The surface covered on MJ0448, an uncharacterized protein from Methanocaldococcus jannaschii, consisted mostly of loops bearing aromatic and polar side chains, along with helical stretches of charged residues and isoleucines. The binder was a nanobody (VHH).

Target sequence: MIKILVDNTAYKKFFAQHGFSALIEINNKRILFDAGQNSITLRENLRLFNEKEGFDYIVLSHGHYDHCDGLKYVIENDLINGKVIAHKDAFLDKYAGNRYIGIDEEIKEYLLKKADLEIIEEPYKIDKDIIVSGYVPREYEYEMEEFQCIKDGKRVKDEVNDDMFLIAKGILITGCSHSGIINVVEYGKKLSEIKGVLGGFHLVGVSDNYLNRIVDYFKSQDFWIMPMHCTGFKALTKLSQLNNFVYGHVGKIIGI

Starting nanobody: QVQLVESGGGMVQPGGSLRLSCAASGFTFSDYRMSWVRRAPGKGPEWVSTISWSGGSTSYADSVKGRFTISRDNAKNTLYLQMNSLKPEDTALYYCARDEIYYGSGFDYWGQGTQVTVSS

Modelled complex:
Amino acid sequence: MIKILVDNTAYKKFFAQHGFSALIEINNKRILFDAGQNSITLRENLRLFNEKEGFDYIVLSHGHYDHCDGLKYVIENDLINGKVIAHKDAFLDKYAGNRYIGIDEEIKEYLLKKADLEIIEEPYKIDKDIIVSGYVPREYEYEMEEFQCIKDGKRVKDEVNDDMFLIAKGILITGCSHSGIINVVEYGKKLSEIKGVLGGFHLVGVSDNYLNRIVDYFKSQDFWIMPMHCTGFKALTKLSQLNNFVYGHVGKIIGI
Amino acid sequence: QVQLVESGGGMVQPGGSLRLSCAASGFTFSDYRMSWVRRAPGKGPEWVSTISWSGGSTSYADSVKGRFTISRDNAKNTLYLQMNSLKPEDTALYYCARDEIYYGSGFDYWGQGTQVTVSS
Repeated sequence: MIKILVDNTAYKKFFAQHGFSALIEINNKRILFDAGQNSITLRENLRLFNEKEGFDYIVLSHGHYDHCDGLKYVIENDLINGKVIAHKDAFLDKYAGNRYIGIDEEIKEYLLKKADLEIIEEPYKIDKDIIVSGYVPREYEYEMEEFQCIKDGKRVKDEVNDDMFLIAKGILITGCSHSGIINVVEYGKKLSEIKGVLGGFHLVGVSDNYLNRIVDYFKSQDFWIMPMHCTGFKALTKLSQLNNFVYGHVGKIIGI
Repeated sequence: QVQLVESGGGMVQPGGSLRLSCAASGFTFSDYRMSWVRRAPGKGPEWVSTISWSGGSTSYADSVKGRFTISRDNAKNTLYLQMNSLKPEDTALYYCARDEIYYGSGFDYWGQGTQVTVSS
């Protein structure tokens, strides 16, 4: 079972916020994939789902504040029962222009010093039905927002090498797809059969040429799509015309 | 009401060819991904081939790759399977199936099937 906990769109009594989070429950494991932007939204949406238990795994799709800073609630309420899985670059200081967009410093310090942190670059199996991708190869051309990070005291281009996805029983879950959504899906196909793709496709601000290529790509696929979060309104209006489109929002429950 | 009607089955010698057809009605055919699935005697269903709604993308089971070709004619609401170099192990009841996209539920409508018998 997959529950959408944080997204830019919410259904009825749920709370919307810029960010992403999903709860995955299978094989007696509770996995939190991203935590959204802040404590209050994550807390209230968990409460509305009547979710009170801690998490056996926490997976960080990448090191941006709108995916990680809801971890303040999780940390303060002692809800980490096991491992935190991330790429090492998730913890870099990250910027969009002059704006800091990385993980809150207090949260970053806790994760690095006190959490049971599993740093990965290769595919990581949580069990027979659950794979975390690790680094996503960039084999297809894509458009990405310009990001920077600090490496060795220097401001450099951030390729967001920490962008990762999770597959649970053929359902691919992505945070923002900063490695390019085609790269995410094509790498996911090498790791598992794909039945559906949900999360942020990061198509906000892309060229019309690239957007049309993405629409044509998904039109030819044999799985459903649930684009959310950073996908963007223009992209959603085009993707919603596809027969394999599913409307996503906070409050959505996906059976697996 | 959704209807899928398969035809073109029959008896053929090993190495022979058949062309299966599936007539679709009761839905907008060009909006759906379609598949062929077969059931050999005493066995469960085996996926054979899938084609995208436009016909631009196809996929095949390893057991039929290079011998079978899936196609569609959206103007005629018809799905096809060209089967060449047929083997005794291709003997099965062949179904046309519509893929239900939402929540990855698989195939939601099936035809009655058409029998293919490859006799040695």

All structures and binding effects here were computed, and none was measured experimentally. Numbering is sequential along each chain, not by an antibody scheme, and residues belong to the binder unless marked as the target's. Each variant was built from and compared with the reference, the best design so far.

By prediction, T28E+Y102W appeared to be neutral, faring as poorly as the starting design. Neither protein could be placed reliably on the target, so there were no contacts to interpret for the CDR1 glutamate or the CDR3 tryptophan. The start remained the reference.

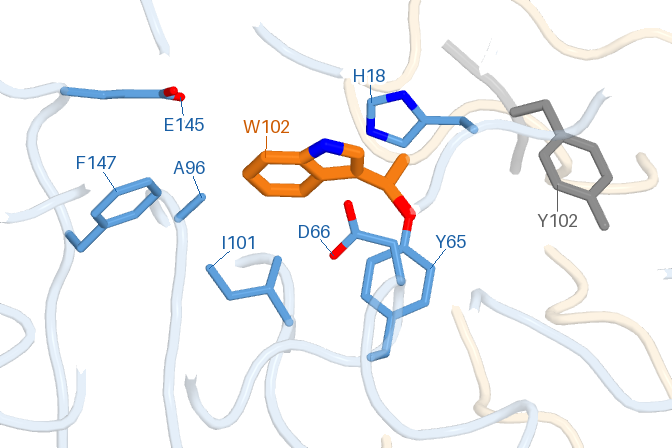
Y102W near target H18, Y65, E145 and F147, with the old binder laid onto the new pose, the old side chain gray, the new one orange and target residues blue. These views use one predicted model apiece and draw its polar contacts as dashes; some don't hold up in repeat predictions, and the text doesn't count them.

Predicted affinity for T50D+Y102W was greatly improved. A definite pose emerged, with D50 in CDR2 forming a salt bridge to target R99. W102 lay against target Y65, D66, A96, R99, I101 and F147, hydrogen-bonded to target E145, and used its backbone to bond with target Y65 and R99. An indole, a broad ring with a hydrogen-bond donor, plausibly suited this mixed pocket, although W102 had not sufficed alongside T28E. Both mutations entered the reference.

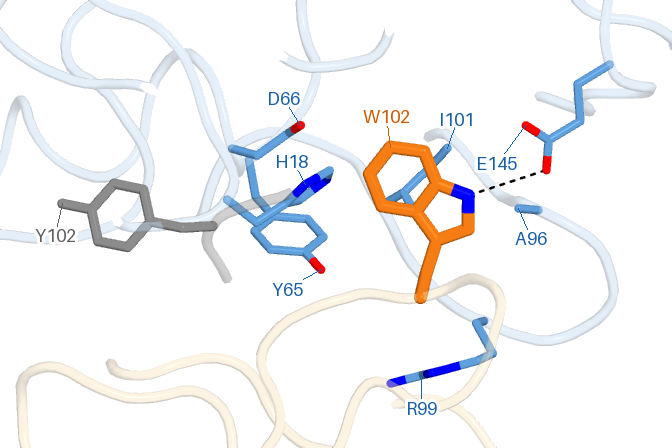
Y102W among target Y65, A96, R99, I101 and E145, with the old binder laid onto the new pose.

Variant W53Y behaved in the model as a severely compromised binder. W53 in CDR2 had rested against target D69, K72, D104, E106 and I107, and with tyrosine no dependable pose remained. The smaller ring probably could not span this largely helical patch, so aromatic character alone seemed insufficient. W53 stayed.

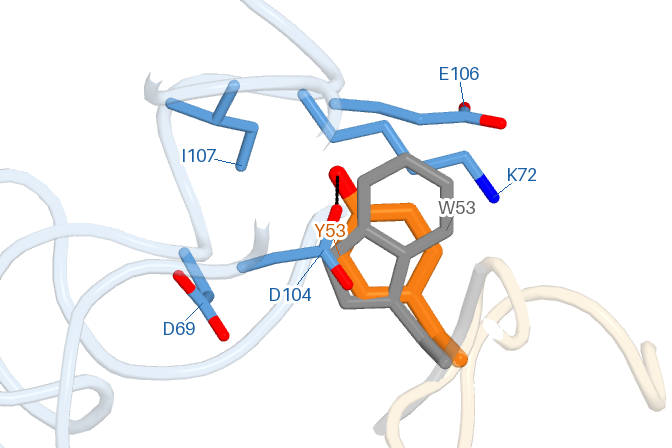
W53Y beside target D69, K72, D104, E106 and I107.

When T28E+I101T was present, the binder's modelled hold on the target stayed about the same. T28 had grazed target I40, whereas E28 found no lasting partner. T101 in CDR3 preserved the isoleucine's contact with target H18 and added packing and a hydrogen bond to target Y65. Nearby, Y103 gained bonds to target H18 and E145, but E100 lost its backbone bond to target Y65 and W102 its packing on target Y65 and D66. Gains and losses may have cancelled, and neither mutation was kept.

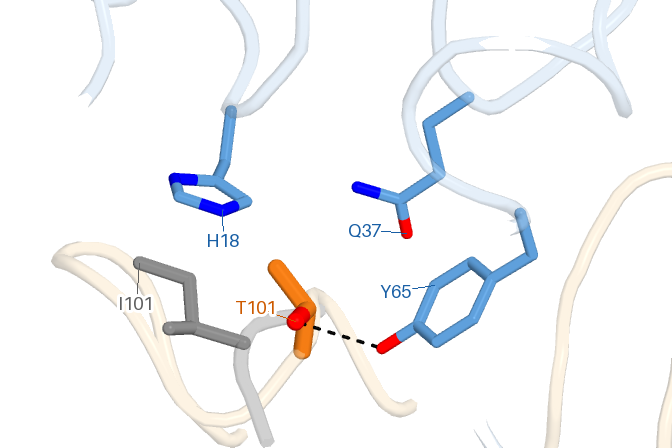
I101T beside target H18, Q37 and Y65.

With S30Q+R33D+W102K in place, the target was predicted to be engaged far worse than by the reference. No reliable pose survived. In CDR1, S30 had hydrogen-bonded to target K72, while R33 had touched target Y65 and bonded to the backbone of target Y100. R33 had also sat near the like-charged target R99, but reversing its charge did not rescue this combination. Losing the large ring at 102 was a plausible cause, though not an isolated one. The set was discarded.

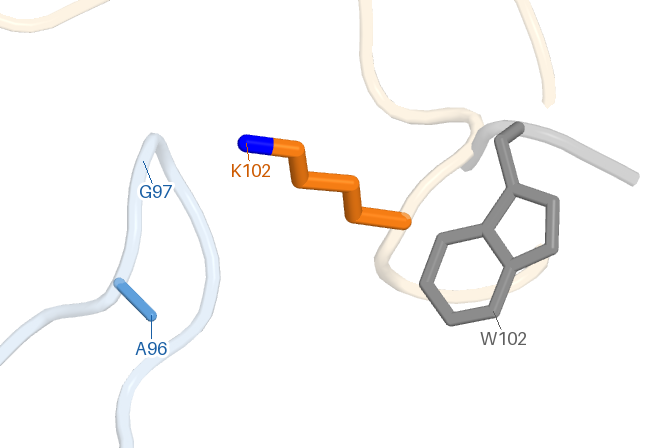
W102K near target A96 and G97, with the old binder laid onto the new pose.

The computed interaction between the target and the S30D+D50V variant benefited. D30 kept the backbone bond to target K72 and replaced serine's side-chain hydrogen bond with a salt bridge. V50 gave up the salt bridge to target R99 and leaned against that residue instead, so a charge at 50 was evidently dispensable. S52 gained packing on target D104, and S59 shifted from target R99 to target Y95 and Y100. The contributions could not be separated, and both mutations were carried forward.

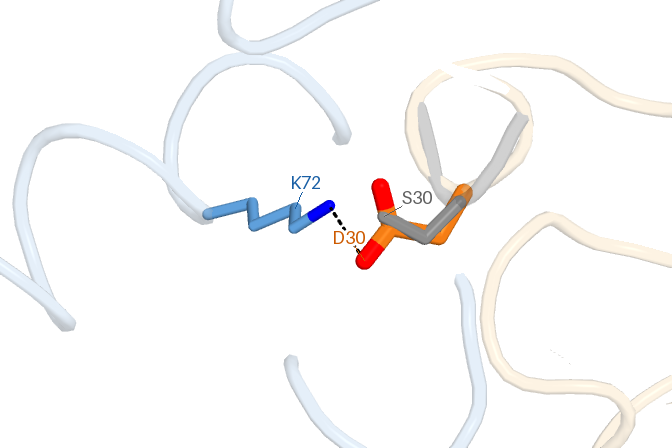
S30D beside target K72.

According to the calculations, R33L+W53Q+S54N+W102I+Y103Q appeared to compromise binding severely. The nanobody no longer settled into a clear pose. The mutations removed both broadly packed tryptophans and replaced R33 at target Y65 and Y100, S54 at target D104 and E106, and Y103 at target H18 and V204. Given the W53Y result, losing W53 might have been enough by itself. The reference was unchanged.

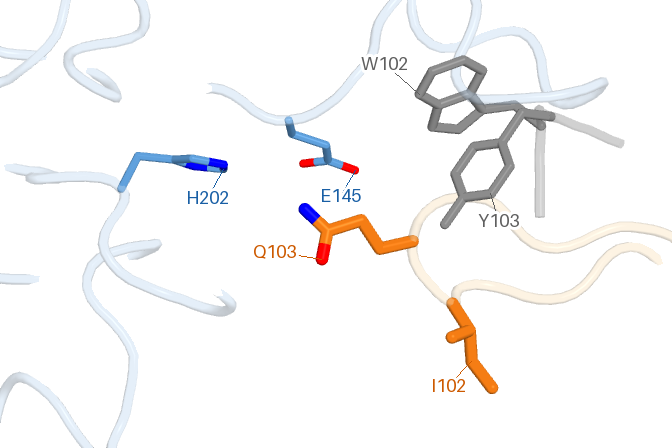
W102I+Y103Q near target E145 and H202, with the old binder laid onto the new pose.

Expected affinity for T28E+K65E+I101T+G104E+F107Y was slightly improved. This time E28 formed a salt bridge with target R43. Framework K65 had been close to target R155, and E65, though it had no stable contact, may have relieved that repulsion. T101 added a hydrogen bond to target H18 and a backbone bond to target R99, while W102 lost its own backbone bond to that arginine. Further along CDR3, E104 only brushed target V204, and Y107 stayed as marginal to target R99 as phenylalanine had been. All five were adopted, with no single one accountable for the small gain.

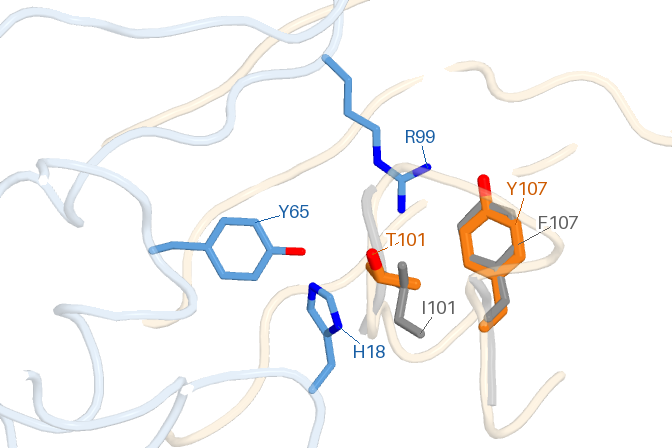
I101T+F107Y with target H18, Y65 and R99.

Variant E28Y behaved as an improved binder in the prediction. The salt bridge to target R43 gave way to tyrosine packing against target I40, which the original threonine had hardly reached. In this background, covering a hydrophobic helix residue seemed worth more than an ion pair that may have been exposed to water. Y28 joined the reference.

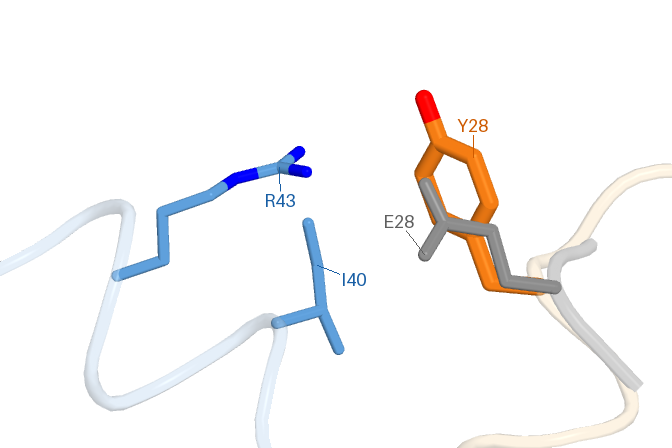
E28Y beside target I40 and R43.

Once D31Y was present, the binder's predicted hold loosened. D31 in CDR1 had formed a salt bridge with target K72 and a hydrogen bond to the backbone of target I40. Tyrosine lay against target S39, I40 and K72 but made neither polar interaction, and D30 also lost its backbone bond to target K72. A short carboxylate apparently fitted between the lysine and the helix backbone better than a bulky ring. D31 was retained.

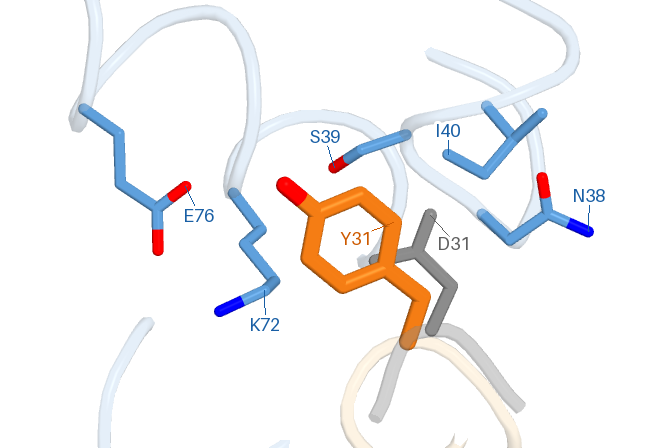
D31Y among target N38, S39, I40 and K72.

With Y32H+T58Y+Y103H in place, the modelled target was engaged better than by the reference. In CDR3, Y103 had rested on target H18, whereas H103 hydrogen-bonded to target E145. In CDR1, position 32 exchanged packing on target I40 for a faint contact with target N38, and neighbouring D31 lost its packing on target I40 but gained a bond to the backbone of target S39. Position 58 in CDR2 only skimmed target Y100 before and after. The new hydrogen bonds offered a possible explanation, but no mutation was tested alone. All three were kept.

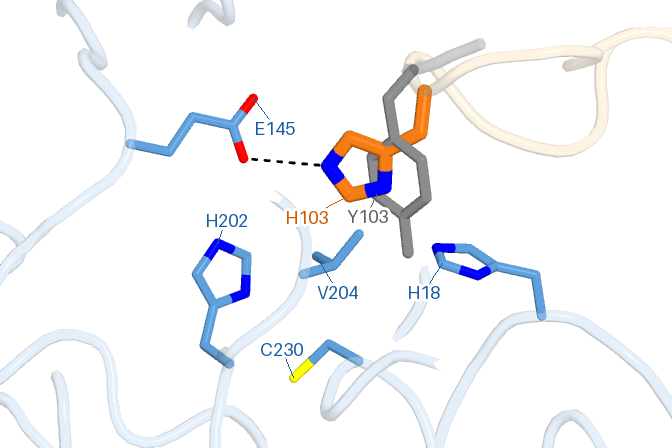
Y103H near target H18, E145, H202 and V204.

The predicted interaction between the target and the Y28D+D30W variant suffered. D28 scarcely reached target I40, where tyrosine had packed. W30 lay against target S39 and K72 but lost the salt bridge and backbone bond to the lysine. Either loss could have mattered, and the second echoed D31Y, where a ring had also displaced an acid beside target K72. Neither mutation was adopted.

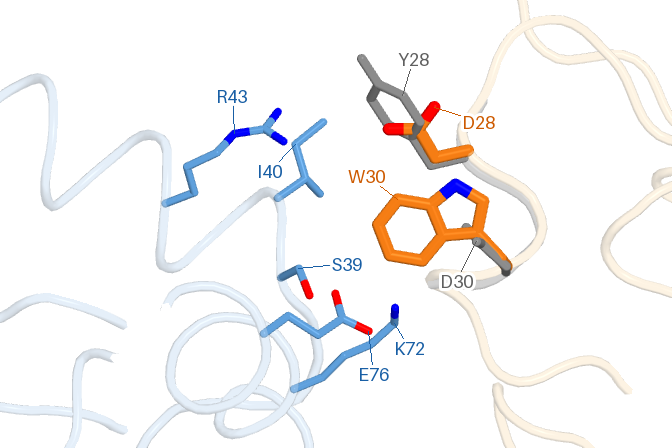
Y28D+D30W near target S39, I40, R43 and K72.

In the model, Y28E+S105Y+Y107F appeared to be roughly neutral. E28 traded packing on target I40 for the salt bridge to target R43. F107 lost the tyrosine's hydrogen bond to target R99 but packed against it, and position 105 in CDR3 had no consistent contact as either residue. D30 also lost its bonds to target K72. Given the earlier advantage of Y28, the contacts did not explain the even result. The reference stood.

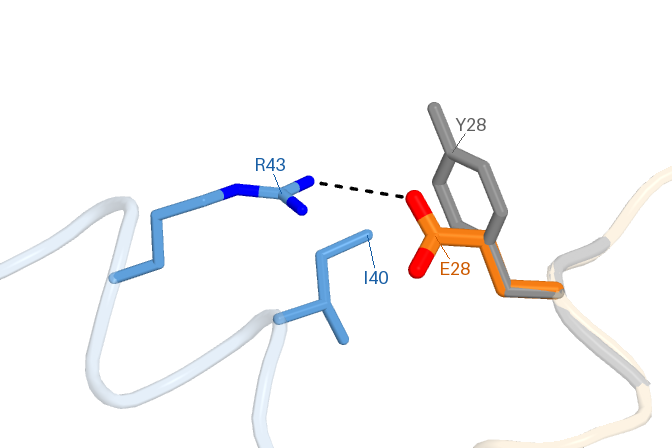
Y28E beside target I40 and R43.

Computed affinity for S59Q+D99Y+E100L was severely compromised. The variant had no trustworthy pose. S59 in CDR2 had nestled against target Y95 and Y100 and bonded to the backbone of target N98 and Y100. In CDR3, E100 had bonded to the backbone of target H18 and, through its own backbone, to target Q37 and Y65, while D99 had made only glancing contacts. Crowding at 59 or 99, or loss of the carboxylate at 100, could each have been responsible. The mutations were dropped.

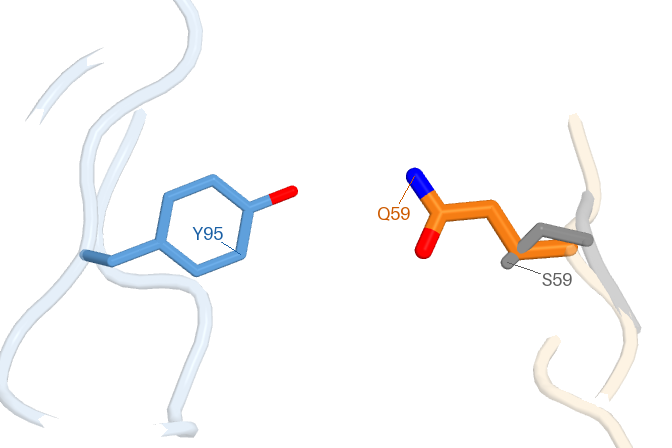
S59Q near target Y95, with the old binder laid onto the new pose.

The best design overall was the reference established by Y32H+T58Y+Y103H. It differed from the start by T28Y+S30D+Y32H+T50V+T58Y+K65E+I101T+Y102W+Y103H+G104E+F107Y, had a confidently modelled interface, and was predicted to bind far better.

Final nanobody: QVQLVESGGGMVQPGGSLRLSCAASGFYFDDHRMSWVRRAPGKGPEWVSVISWSGGSYSYADSVEGRFTISRDNAKNTLYLQMNSLKPEDTALYYCARDETWHESGYDYWGQGTQVTVSS

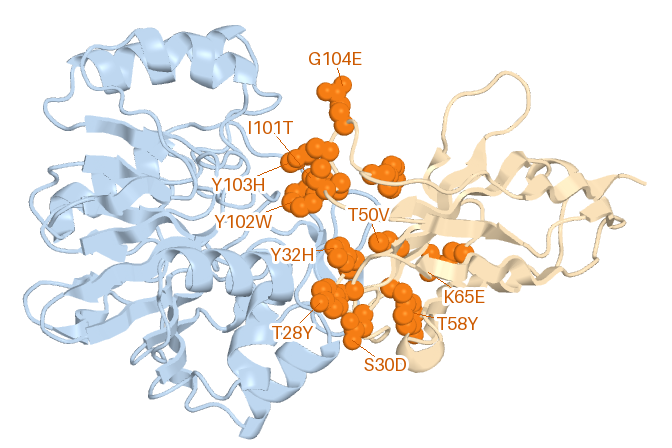
The whole final complex, with the target pale blue, the binder pale orange and side chains that differ from the start as orange spheres.

Against this target, the predictions favored large tryptophan surfaces surrounded by polar contacts. W53 covered the patch around target K72 and I107, and W102 occupied the loop pocket around target Y65, I101 and F147. In CDR1 they favored aspartates at 30 and 31 facing target K72 and, less consistently, tyrosine at 28 over target I40. The best model also used small hydroxyl side chains at 52, 54, 57 and 59 along the target's stretch from Y95 to E106, and R33 against target Y65. Hydrogen-bonding residues at 100, 101 and 103 faced target H18 and E145, while position 50 needed no charge.

The predictions argued most directly against shrinking W53, even to tyrosine, and against replacing D31 with a ring. On the weaker evidence of combined mutations, they also discouraged removing W102, putting a bulky residue at 30, or disturbing the hydrogen bonds that R33, S59 and E100 made to the target's backbone.